The target is a GST C-terminal domain-containing protein from Ditylum brightwellii: MYPVDSSSEQQHIIDDFLQLWSSVTDKYYKLLCATDEEDVKNCEAIFLNLLHHVEEKLTKSTCEEKEGDFVIGKTFSVAECICAPWIQRFFVTLPYFRGIDFESEILGELPMTKKWMKAVCARESVIQSKCPEEEMLDAARRYYVSFVSPGAPGHL

The starting binder is a nanobody: QVKLEESGGGLVQAGGSLRLSCAASERSSSILAMAWFRQAPGAEREFVAVIYWDEGIAYYADSVKGRFTISRDNAKVTVYLQMNNLKREDTAVYFCAVLLKTRRGGLLTMRFYWGQGTQVTVSS

Computed backbone of the complex, before any changes:
Amino acid sequence: MYPVDSSSEQQHIIDDFLQLWSSVTDKYYKLLCATDEEDVKNCEAIFLNLLHHVEEKLTKSTCEEKEGDFVIGKTFSVAECICAPWIQRFFVTLPYFRGIDFESEILGELPMTKKWMKAVCARESVIQSKCPEEEMLDAARRYYVSFVSPGAPGHL
Amino acid sequence: QVKLEESGGGLVQAGGSLRLSCAASERSSSILAMAWFRQAPGAEREFVAVIYWDEGIAYYADSVKGRFTISRDNAKVTVYLQMNNLKREDTAVYFCAVLLKTRRGGLLTMRFYWGQGTQVTVSS
């Protein structure tokens, strides 16, 4: 039985956000795995569309006069913790493997999402848990290399 | 269908330590993360700590950072919360939660499942 107090409303917001985030991460993975130019373009378009939905959710949260940059306002919540490793990777792997400048090309259209991602990445605990960028690239190569021919951008 | 069993709660004096455990009935391959939350009387439920299941990366709420440590045993499908230097403000019911990653209708979903809680009381 779900609690009926104010904490249950915040948890519903978190749960709904994470449902959307599962789609974001699924498409991010498929974007790295795509093997031809048309598939890459399609995956990128869907990924951007999903991030527009993230933007809508973050915009709605702040329009209710709530302060702060996080999913439920000022409180760094479990939502940020779950999203943080992927956020860190978007800034590193998408430019490297797909030539997508995530910050300027994608987040340039998504001001609330950009603010949120920057606030997450600036958090001390997120900084302390960040792996080196080369390790992020090495981990991602098993997905990229498995589907992209030798000599393609980012292939080793 | 998912069952979570918390244990290890109790009464402890300020400055003391306590270790919570939570065993999950779910298969390890479905688990994305496990977490601890707490709820003091008259307060909202608040996030305490979370650990990614496969990678072991952990995050903490500001109020417990440096005092609490989350860990897991993948083989026993169990998460732990080591609580040191306990304060009166840590008095709460502590809830275990598991974040499952499942595929439904071709879409991946992420959903929390909750335990019934274990009481931690810190006295002076």

The site is mostly helical. Target L18, V78, C81, I82 and P85 offer nonpolar surface, bordered by polar residues such as S22, D26 and R123. The nanobody meets it with CDR2, CDR3 and framework side chains. Numbering is sequential along each chain, not an antibody scheme. Every structure and effect on binding here comes from computation, not experiment. Each round edits the parent, the best nanobody so far.

Round 1. F112 in CDR3 rests against target L18 and V78. What does F112Y do?

Prediction: Binding is expected to be greatly impaired, and no reliable pose emerges. The added hydroxyl may be costly to bury between nonpolar side chains.

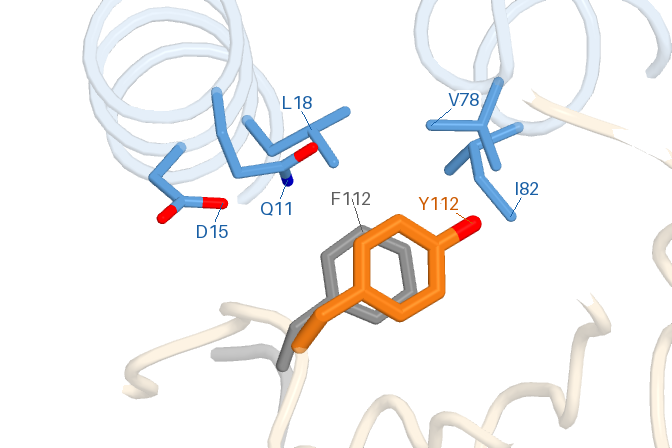
F112Y overlaid on the parent's pose near target L18 and V78, with the old side chain gray, the new orange and target residues blue. These views use one predicted model apiece and draw its polar contacts as dashes; only those that persist from model to model count as bonds in the text.

Round 2. T109 in CDR3 lies against target Q19. What if T109N accompanies F112N, at the L18 and V78 contact?

Prediction: The pair is predicted to impair binding severely, leaving the pose uncertain. Replacing a ring with a small amide plausibly forfeits hydrophobic contact, though neither edit is isolated.

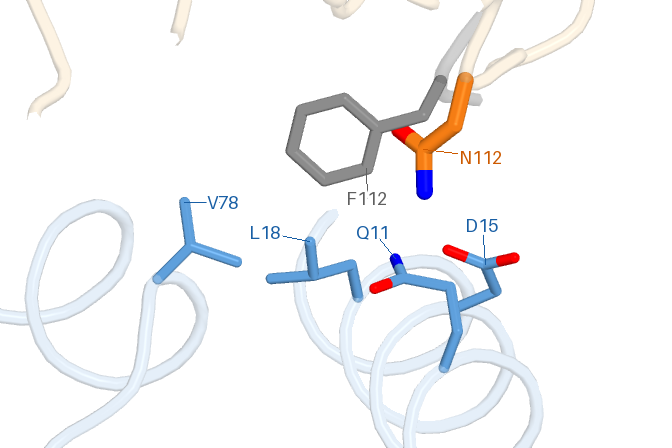
F112N overlaid on the parent's pose near target L18 and V78.

Round 3. M110 in CDR3 touches target L18 and S22, sharing L18 with F112. How does M110W with F112H fare?

Prediction: Modelled binding is far weaker, with no dependable placement. Tryptophan may crowd the helix, histidine may be too polar, or both.

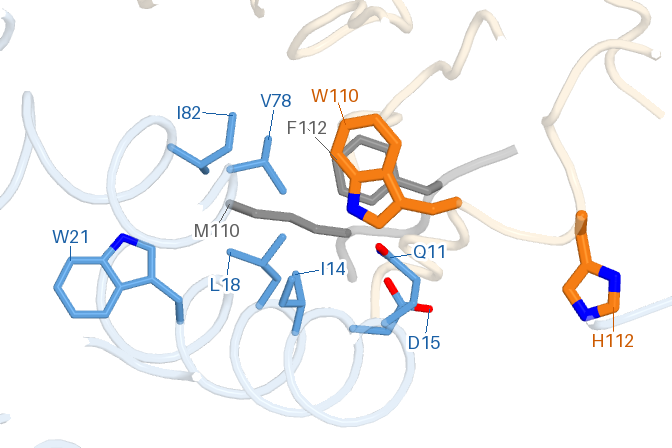
M110W and F112H overlaid on the parent's pose near target L18, W21 and V78.

Round 4. L99 in CDR3 contacts target I82. What follows from L99F?

Prediction: This is predicted to impair binding sharply, and the complex has no trustworthy pose. Both residues are hydrophobic, so the ring's size or shape is the likely difficulty.

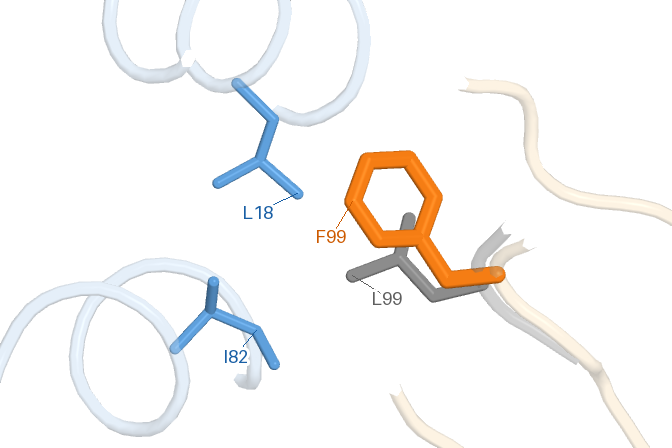
L99F overlaid on the parent's pose near target L18 and I82.

Round 5. Y59 in CDR2 covers target C81 and V126. What is the effect of Y59L?

Prediction: Computed binding is about the same. Leucine meets target C81 and S125, and binder I57 settles against target S129, while binder Y52 loses its hydrogen bond to the target I82 backbone. Gains and losses may cancel. The parent stays.

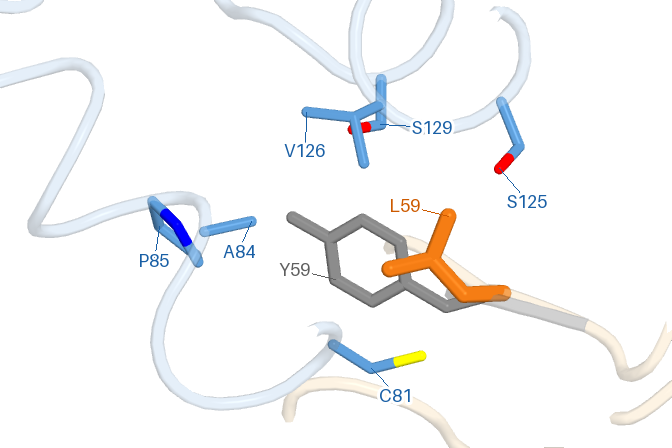
Y59L with target C81, S125, V126 and S129.

Round 6. How does T109E, on its own, affect the position facing target Q19?

Prediction: Binding is expected to change little, so the edit is not kept. Glutamate only grazes target Q19 and S22, suggesting an exposed position where a charge can stay solvated.

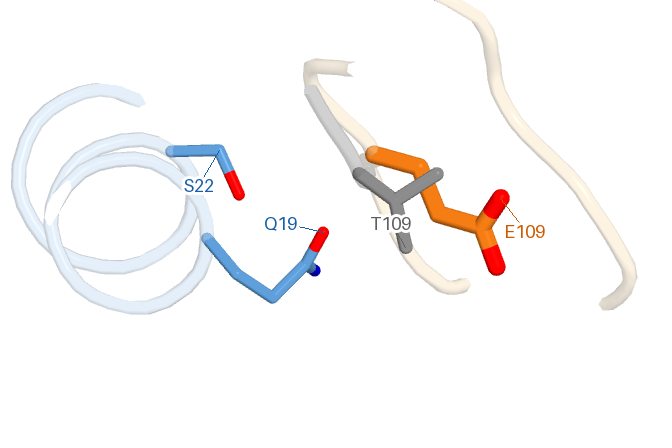
T109E with target Q19 and S22.

Round 7. What happens when F112V puts a branched aliphatic side chain opposite target L18 and V78?

Prediction: A large loss of binding is predicted, with no reliable pose. Being nonpolar seems insufficient here, and valine is probably too short to fill the ring's space.

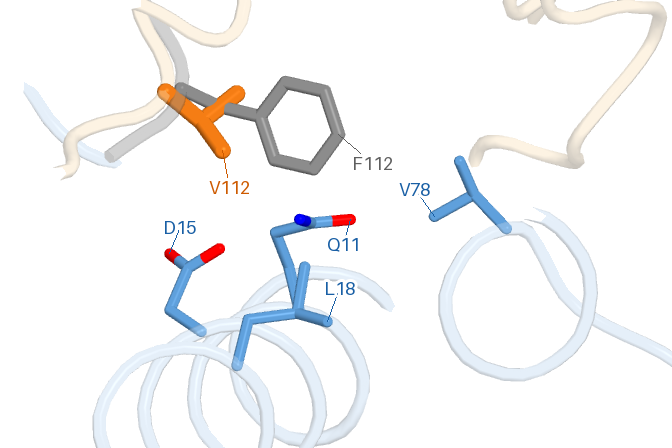
F112V overlaid on the parent's pose near target L18 and V78.

Round 8. T109I alters the contact with target Q19, and F112Y the one with L18 and V78. What do they do together?

Prediction: They are predicted to impair binding, and the nanobody adopts a different pose. I109 now meets target E37 and V40, while Y112 lies on target V148, S149 and P150. The loss is milder than with F112Y alone, but the original interface is not restored.

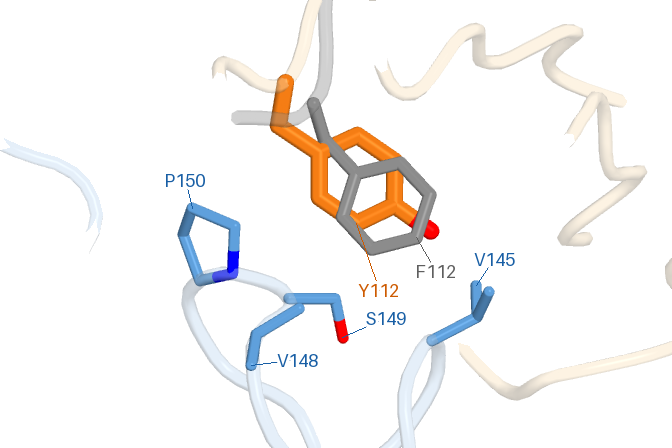
F112Y near target V148, S149 and P150, with the parent overlaid on the variant's pose.

Round 9. In CDR2, I57 brushes target S129, and Y59 covers C81 and V126. What comes of I57Q with Y59V?

Prediction: Modelled binding falls steeply, and the placement is uncertain. Leucine was tolerated at 59, so valine may be too short, or glutamine may remove useful nonpolar surface. This round cannot separate the two.

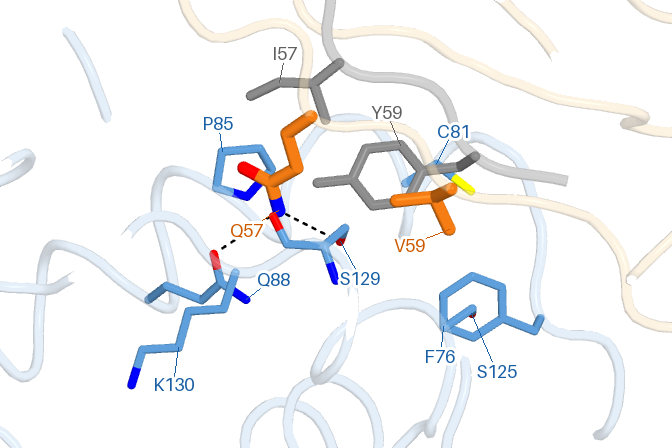
I57Q and Y59V with target C81, P85, S125 and S129.

Round 10. L32 in CDR1 makes only slight contact with target I82. What does L32P do?

Prediction: It is predicted to impair binding heavily. Proline makes no lasting target contact, but losing so light a touch hardly explains the drop. Its constrained backbone may distort the end of CDR1.

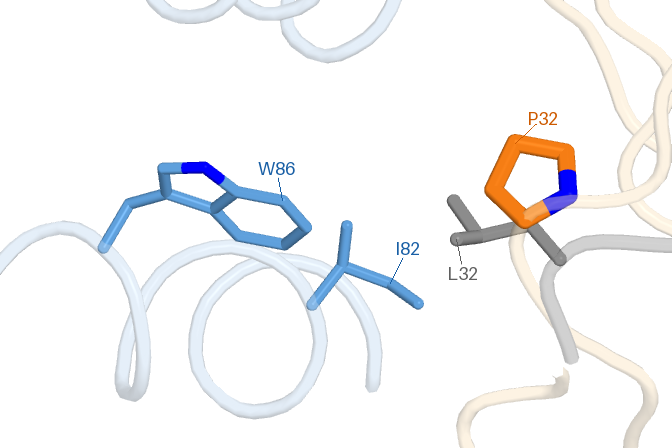
L32P with target I82 and W86.

Round 11. V50 in CDR2 sits against target V78 and C81. How does V50L compare?

Prediction: Binding is expected to be impaired. Leucine contacts target I82 instead. Binder Y52 stops packing against I82, and binder M110 leaves target L18, although binder E44 and I57 gain contacts with target Q10 and S129, respectively. The longer side chain seems to unsettle the central fit.

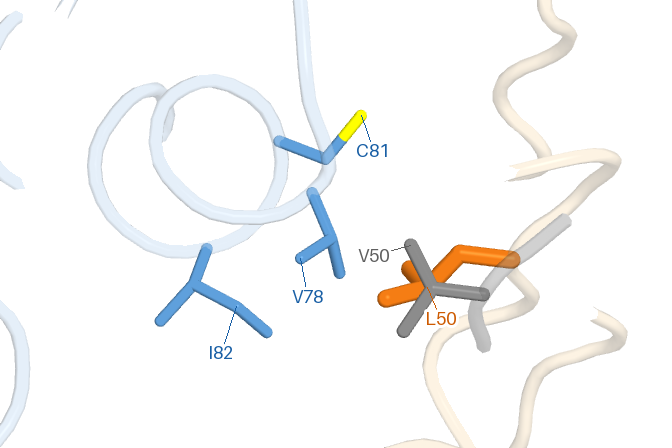
V50L with target V78, C81 and I82.

Round 12. Neither S30 in CDR1 nor K101 in CDR3 touches the target consistently. What results from S30D with K101Q?

Prediction: The pair is predicted to improve binding and becomes the new parent. D30 still makes no lasting contact, and Q101 only skims target S22 and T25, so the contacts do not explain the gain. Lower positive charge or altered loop preferences could contribute, but neither edit can be credited alone.

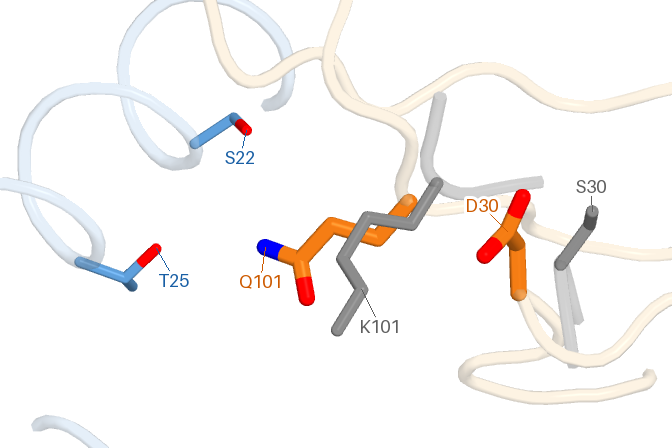
K101Q and S30D with target S22 and T25.

Round 13. L32 lightly touches target I82, and V50 rests on V78 and C81. How does the new parent respond to L32F with V50P?

Prediction: Computed binding is much poorer. F32 reaches target I82 and W86, P50 retains valine's partners, and binder F47 gains target F76, but binder Y59 loses a hydrogen bond to target S129. Proline might disturb the strand leading into CDR2, or the new ring might crowd its neighbours.

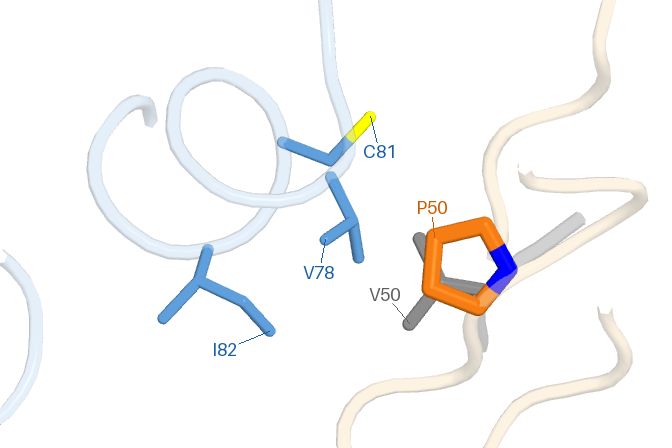
V50P with target V78, C81 and I82.

Round 14. Y52 in CDR2 lies against target I82 and P85 and hydrogen-bonds to the I82 backbone. What is the effect of Y52F?

Prediction: This is predicted to improve binding, and it is carried forward. Phenylalanine gives up the hydrogen bond, keeps I82 and P85, and adds target C81. Binder Y59 also packs against target S129. The hydroxyl's bond may not have repaid the cost of burying it.

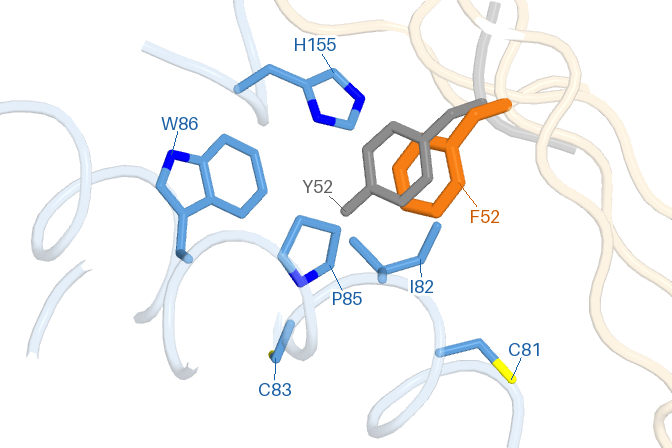
Y52F with target C81, I82, P85 and W86.

Round 15. In the parent, Q101 skims target S22, T25 and W86. What does Q101L do?

Prediction: Binding is expected to stay essentially level, and the parent stands. Leucine only grazes target S22, so there seems to be little for it to bury.

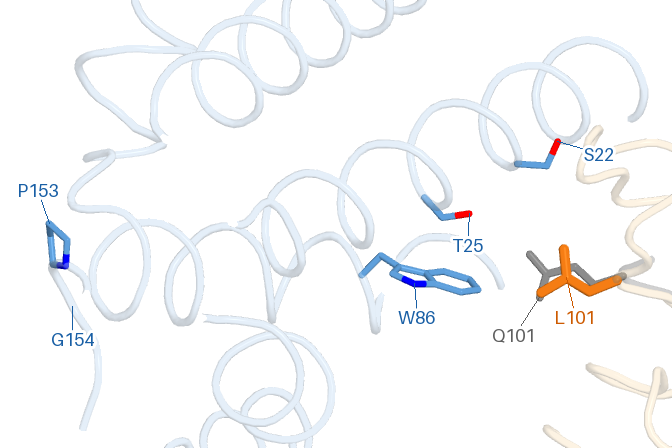
Q101L with target S22, T25 and W86.

The best design carries S30D, K101Q and Y52F, and is predicted to bind far better than the start: QVKLEESGGGLVQAGGSLRLSCAASERSSDILAMAWFRQAPGAEREFVAVIFWDEGIAYYADSVKGRFTISRDNAKVTVYLQMNNLKREDTAVYFCAVLLQTRRGGLLTMRFYWGQGTQVTVSS

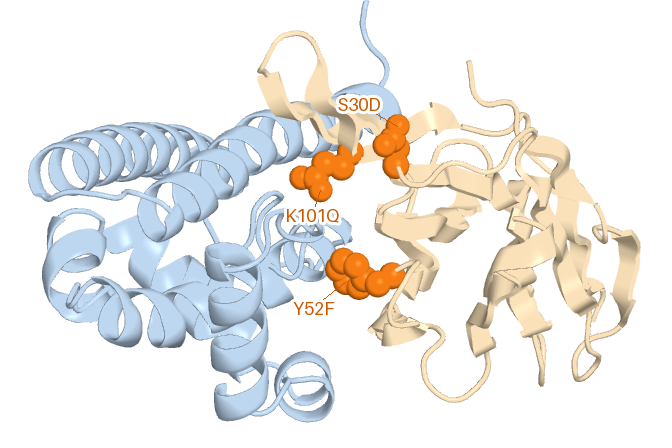
The final complex, with the target pale blue, the binder pale orange and side chains that differ from the start as orange spheres.

The predictions favor closely fitted nonpolar side chains at the centre: binder F112 against target L18 and V78, L99 against I82, V50 against V78 and C81, and F52 over C81, I82 and P85. Binder F37, F47 and M110 complete this surface, though none was edited alone. Around it, binder D62 and R103 form modelled salt bridges with target R123 and D26, and the backbone at binder 108 and 109 hydrogen-bonds to target S22.

They also favor D30 and Q101 as a pair, and allow leucine at 59 or 101 and glutamate at 109. They argue against larger side chains at 50 and 99, a hydroxyl on the ring at 52, proline at 32, and a smaller or more polar residue at 112.